# Side-chain swaps in a minibinder against orotidine 5'-phosphate decarboxylase

Target, orotidine 5'-phosphate decarboxylase: MITKLIEKIKQKKAPVCVGLDPMPSFIPEHIKIQSYDEFGAGLKGAAQAVLRFNKEIIDNIYDLIPAVKPQAAMYEQLGPEGMKVYAETIEYCHKKGLIVIGDVKRGDIGSTCEAYATGHIGEIEIGSMTYSGFDTDMITVNPYTGSDGIIPFLNACNKYDKGIFVLVKTSNPSSGEFQDIEAGGRALYEHVGKKVAEWGSLSMDGYYSNVGAVVGATFPEVIKKLRKLMPYTYFLVPGYGAQGAGAAELKYCFNDDGLGAIINSSRGIIAAYKSEKYKNKFSSREFAEASRLAVSDMIKDISSAAGRGD

Starting binder, 72 residues: MSEQEVISEFLKLHFKVRVYMPENKKGNPENLKEFKRLARKFIDLIQNGGSREEFLELLEELKEFYKKLKES

Every structure and every verdict on binding here came from computation, not from experiment.

The site on the target was largely helical. The binder's first helix lay against target residues A197 through L202, with L11 on W199 and L202, H14 hydrogen-bonded to S201, and F15 and R18 reaching Y232 in a nearby loop. The binder's second helix also covered target L202, then continued over target I151, P152 and N155. Each candidate was made from, and compared with, the best design so far, called the template.

## L11A

Binder L11, in the first helix, rested against target W199 and L202. With alanine in its place, the candidate scored far below the template and was dropped.

No reliable bound pose emerged, so there were no new contacts to inspect. Alanine lacks three of leucine's side-chain carbons, and the likely cost was an empty space beside two hydrophobic target residues.

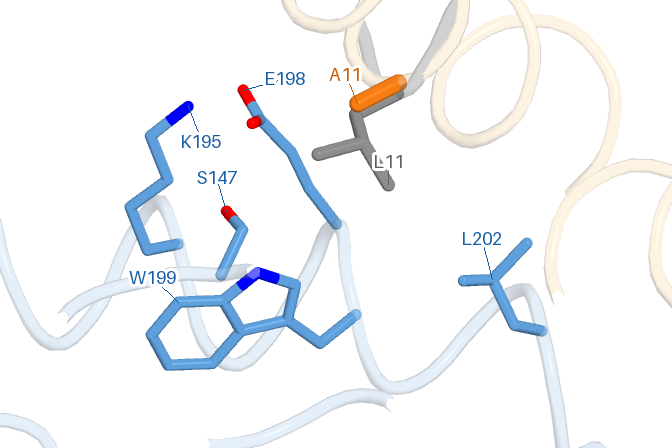
L11A laid onto the earlier pose near target W199 and L202, with the old side chain gray, the new one orange and target residues blue. Each close-up shows one of several predicted models, with close polar atoms joined by dashes; the description keeps to bonds found in a majority of the models.

## F15Y + A39G

Binder F15 lay across target A197, E198, S201 and Y232, while A39 in the second helix touched target L202. The modelled interaction got stronger, and both swaps entered the template.

Y15 kept the same four partners, with no hydrogen bond evident for its hydroxyl. G39 only grazed L202, but binder I43 now reached that leucine, and binder R18 gained contact with target S201. Removing a methyl group may have let the helices settle differently, though neither swap was tested alone.

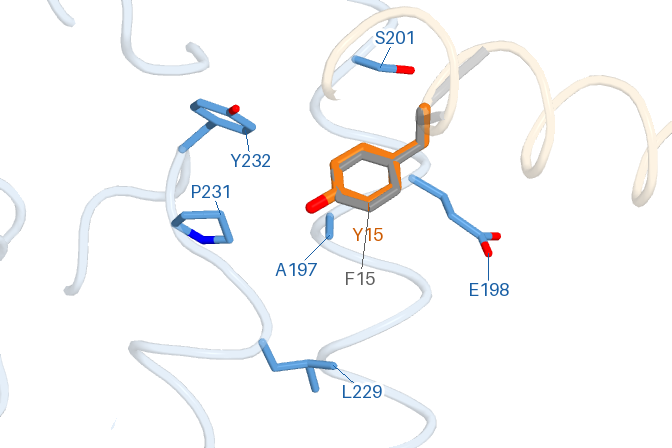
F15Y beside target A197, E198, S201 and Y232.

## P22V

Binder P22, further along the first helix, only brushed target Y232. Valine there scored above the template and was kept.

V22 made proper contact with Y232. Binder R18 also gave up its contact with S201 for a hydrogen bond to the backbone of target G206. Valine offers a compact nonpolar surface to an aromatic ring and restores the backbone NH that proline lacks, and either could have helped.

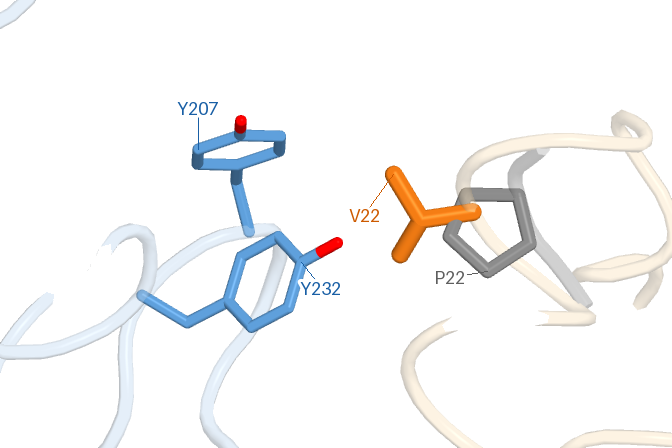
P22V near target Y207 and Y232.

## R18Y

Binder R18 leaned on target M204 and Y232 and hydrogen-bonded to the backbones of G206 and Y207. Predicted binding was stronger with tyrosine, which joined the template.

Y18 made the same set of contacts, so the contacts alone did not explain the gain. Plausibly, a rigid ring suited the methionine and tyrosine better than a flexible charged chain did, while the hydroxyl still satisfied the loop backbone.

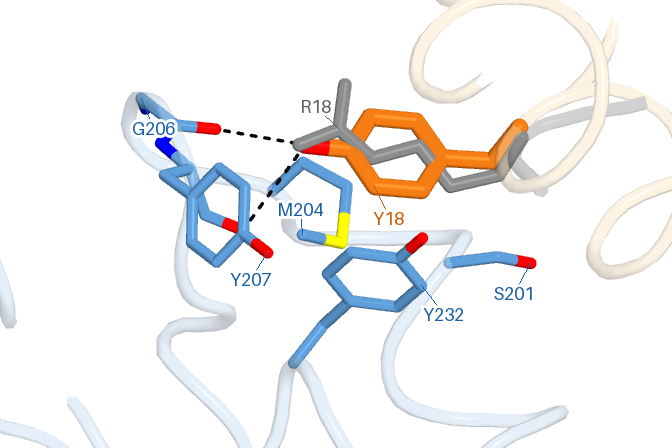
R18Y among target M204, G206, Y207 and Y232.

## H14R + Y15F

Binder H14 hydrogen-bonded to target S201 and touched S201 and L202. Its neighbor Y15 covered target A197, E198, S201 and Y232. The modelled interface deteriorated sharply, and the template stood.

R14 retained histidine's contacts and added a hydrogen bond to the S201 backbone, but F15 held only A197 and E198. Binder L11 lost target W199, and Y18 lost its bond to target Y207. The whole helix seemed to have shifted, which one extra hydrogen bond could not offset. Phenylalanine had reached all four partners in the starting design, so arginine was a reasonable suspect, but the two effects could not be separated.

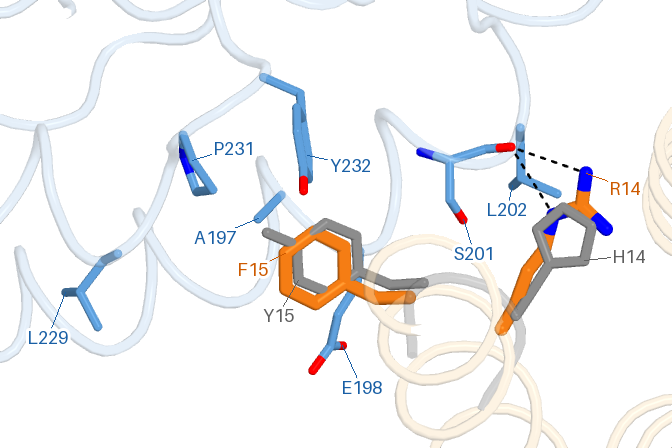
H14R and Y15F near target A197, E198, S201, L202 and Y232.

## Y18V

Binder Y18 spanned target M204 and Y232 and bonded to the G206 and Y207 backbones. The valine candidate scored below the template and was set aside.

V18 touched only M204, and binder Y15 lost Y232 as well. Arginine and tyrosine had both been long enough to reach the loop, and both had a polar tip. Valine had neither feature, which probably explained the loss.

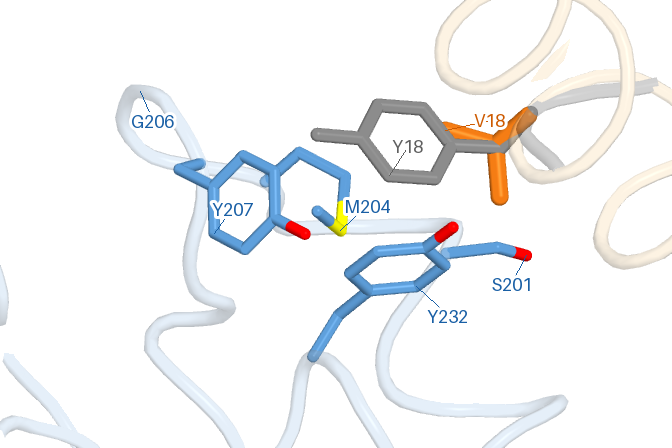
Y18V beside target M204, G206, Y207 and Y232.

## H14W + Q47T

Both residues had been making hydrogen bonds: binder H14 to target S201, next to L202, and binder Q47, in the second helix, to target N155. Predicted binding was far weaker, and neither swap was retained.

The complex could not be placed with confidence. Tryptophan may have been too bulky against S201 and L202, or threonine too short to reach N155, but without a dependable pose both remained guesses.

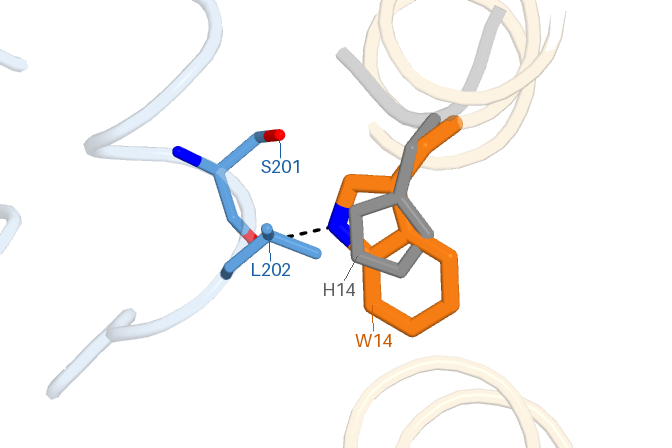
H14W next to target S201 and L202.

## L11W + Y18F

Binder L11 sat on target W199 and L202, and Y18 lay on target M204 and Y232 while bonding to the G206 and Y207 backbones. This pair scored far below the template and was discarded.

W11 added target I151 and E198 to leucine's partners. In the second helix, binder Q47 gained I151, but I43 lost both I151 and N155, as though the large ring had displaced it. F18 kept its packing but, lacking a hydroxyl, lost both hydrogen bonds. Either change could have done the damage, and a residue with more partners did not guarantee a better interface.

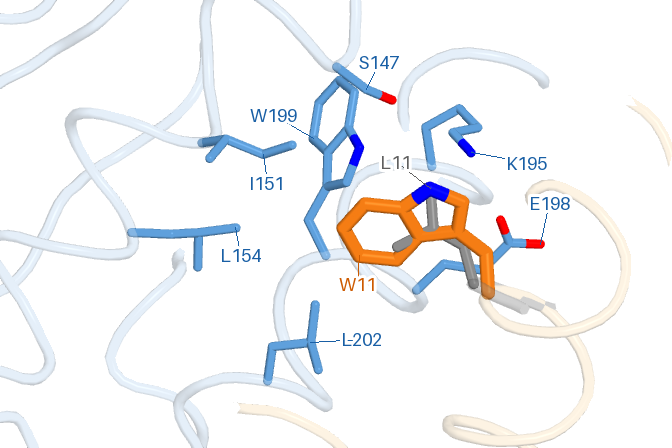
L11W among target I151, E198, W199 and L202.

## L11E + I43M

Binder L11 contacted target W199 and L202, while I43 bridged target I151, N155 and L202. The modelled interaction got weaker, leaving the template unchanged.

E11 formed hydrogen bonds to target S147 and W199 and a salt bridge with K195. However, it gave up leucine's hydrophobic packing and brought a negative charge close to target E198. M43 exchanged N155 for L154. Burying a carboxylate means stripping away its water, and the new polar contacts may not have repaid that cost, although methionine could also have contributed.

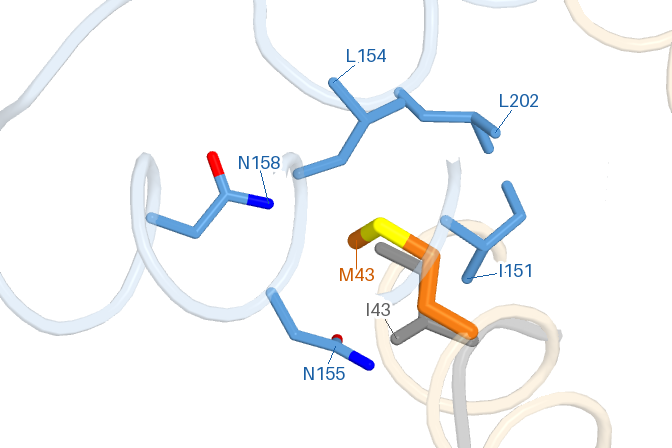
I43M near target I151, L154, N155 and L202.

## R40Q + Q47L

In the second helix, binder R40 had no steady partner on the target, and Q47 touched and hydrogen-bonded to target N155. The modelled interface improved, and the template took on both swaps.

Q40 hydrogen-bonded to target N155 and N158, while L47 lay against E114, P152 and N155. The pair appeared to divide the work: an amide at 40 matched two asparagines, and a nonpolar chain at 47 covered the proline. Their separate contributions were unknown.

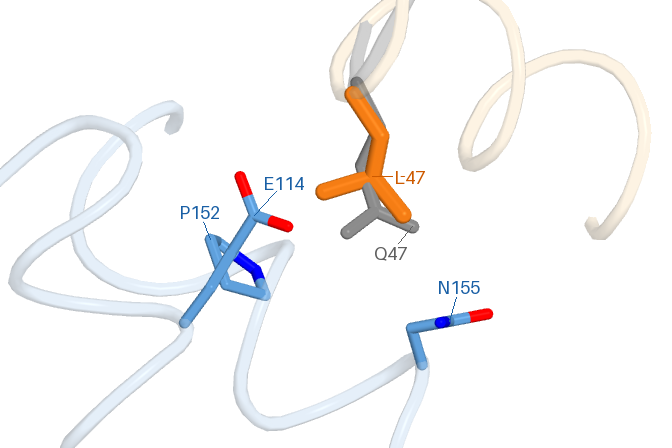
Q47L beside target E114, P152 and N155.

## Y15H + V22M

Binder Y15 and V22 both touched target Y232, with Y15 also covering A197, E198 and S201. With these swaps, predicted binding was much weaker, and the candidate was dropped.

H15 kept three partners but lost Y232, and M22 barely reached it. Binder Y18 also lost its bond to the target Y207 backbone. A smaller ring and a more flexible chain together seem to have loosened the hold on Y232.

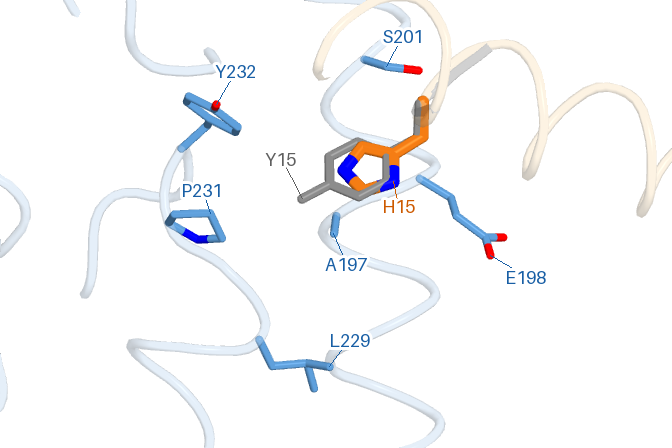
Y15H near target A197, E198, S201 and Y232.

## L47Y

Binder L47 rested on target E114, P152 and N155. Tyrosine scored below it, so leucine stayed.

Y47 touched the same three residues, leaving no clear explanation in the contacts. The larger ring may simply have fitted less comfortably, and its hydroxyl showed no hydrogen bond to the target.

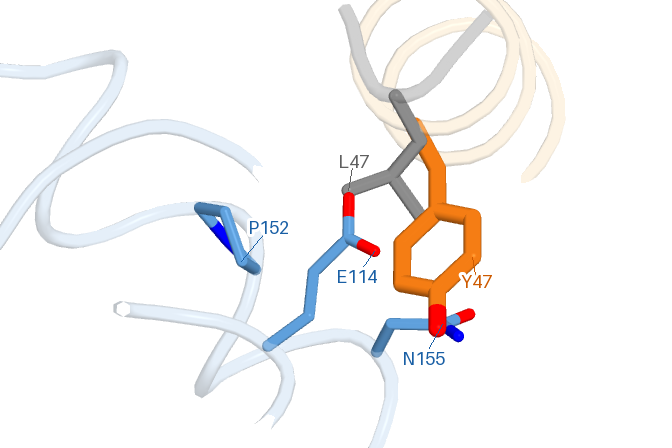
L47Y against target E114, P152 and N155.

## E3K + I46F

Binder E3, near the start of the first helix, had no lasting target contact, and I46 in the second helix touched only target I151. The modelled interaction got stronger, and both swaps were carried forward.

F46 extended over target S147 and D148 as well as I151, and binder L47 traded E114 for I151. K3 still had no steady partner. The broader coverage by phenylalanine was the more visible explanation, but a longer-range effect of reversing the charge at position 3 could not be excluded.

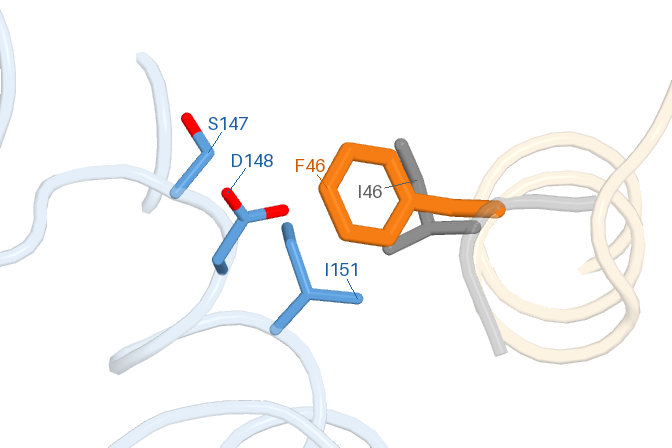
I46F beside target S147, D148 and I151.

## H14V + V19I

Binder H14 touched target S201 and L202 and hydrogen-bonded to S201, while V19 only skimmed target Y232. The modelled interface deteriorated, and the template was retained.

V14 kept the packing but could not make the hydrogen bond. I19 did reach Y232, and other contacts rearranged. Binder L11 moved from L202 to E198, and V22 gained Y207. Binder Y15 bonded to the target L229 backbone but lost S201 and Y232. The gains apparently did not make up for the disturbed central contacts, and neither swap could be blamed alone.

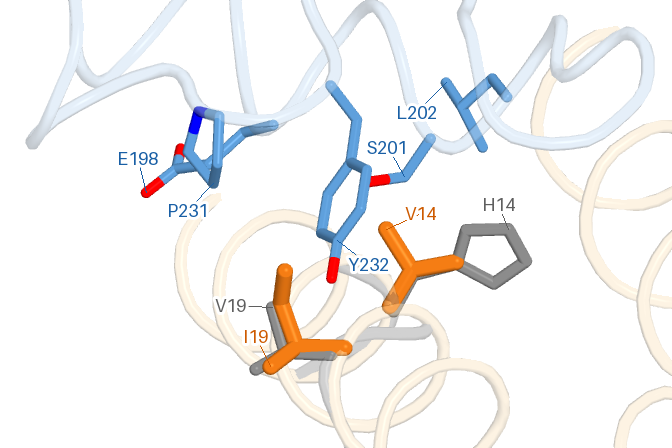
H14V and V19I near target S201, L202 and Y232.

## The final design

The best design was the template produced by E3K + I46F. It carried E3K + F15Y + R18Y + P22V + A39G + R40Q + I46F + L47 from the Q47L swap, scored far above the start, and had a confidently predicted interface.

Final binder: MSKQEVISEFLKLHYKVYVYMVENKKGNPENLKEFKRLGQKFIDLFLNGGSREEFLELLEELKEFYKKLKES

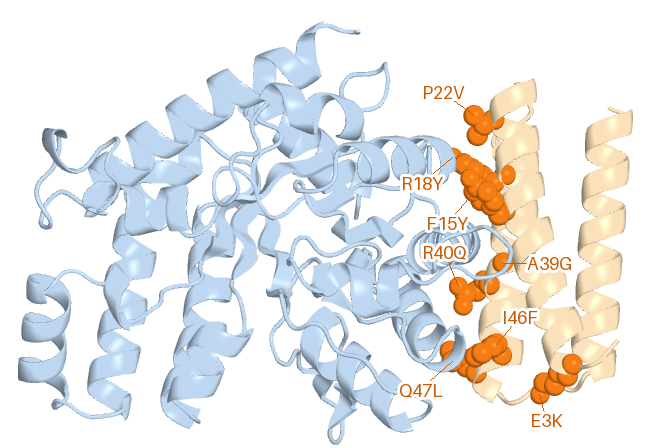
The final complex, with the target pale blue, the binder pale orange and side chains that differ from the start as orange spheres.

## What this target wants from a binder

The predictions favored a hydrophobic center on target W199, L202 and I151, supplied by binder L11, F42 and I43. Leucine suited position 11: alanine alone was very costly, and candidates containing tryptophan or glutamate there also scored lower. Histidine at 14, bonded to target S201, was retained over arginine, tryptophan and valine, though each was tested with a second swap.

Around target Y232, the predictions favored tyrosine at binder 15 and a compact valine at 22. Position 18 did best with tyrosine, combining a ring for target M204 and Y232 with a hydroxyl for the loop backbone. On the second helix, the favored set was glutamine at 40 for target N155 and N158, phenylalanine at 46 over S147, D148 and I151, and leucine rather than tyrosine at 47 over P152.

The changes to avoid, by these predictions, were those that shrank the central hydrophobic contact or put bulk or charge into it, loosened the hold on Y232, or removed the hydrogen bonds to S201 and the G206 and Y207 backbone.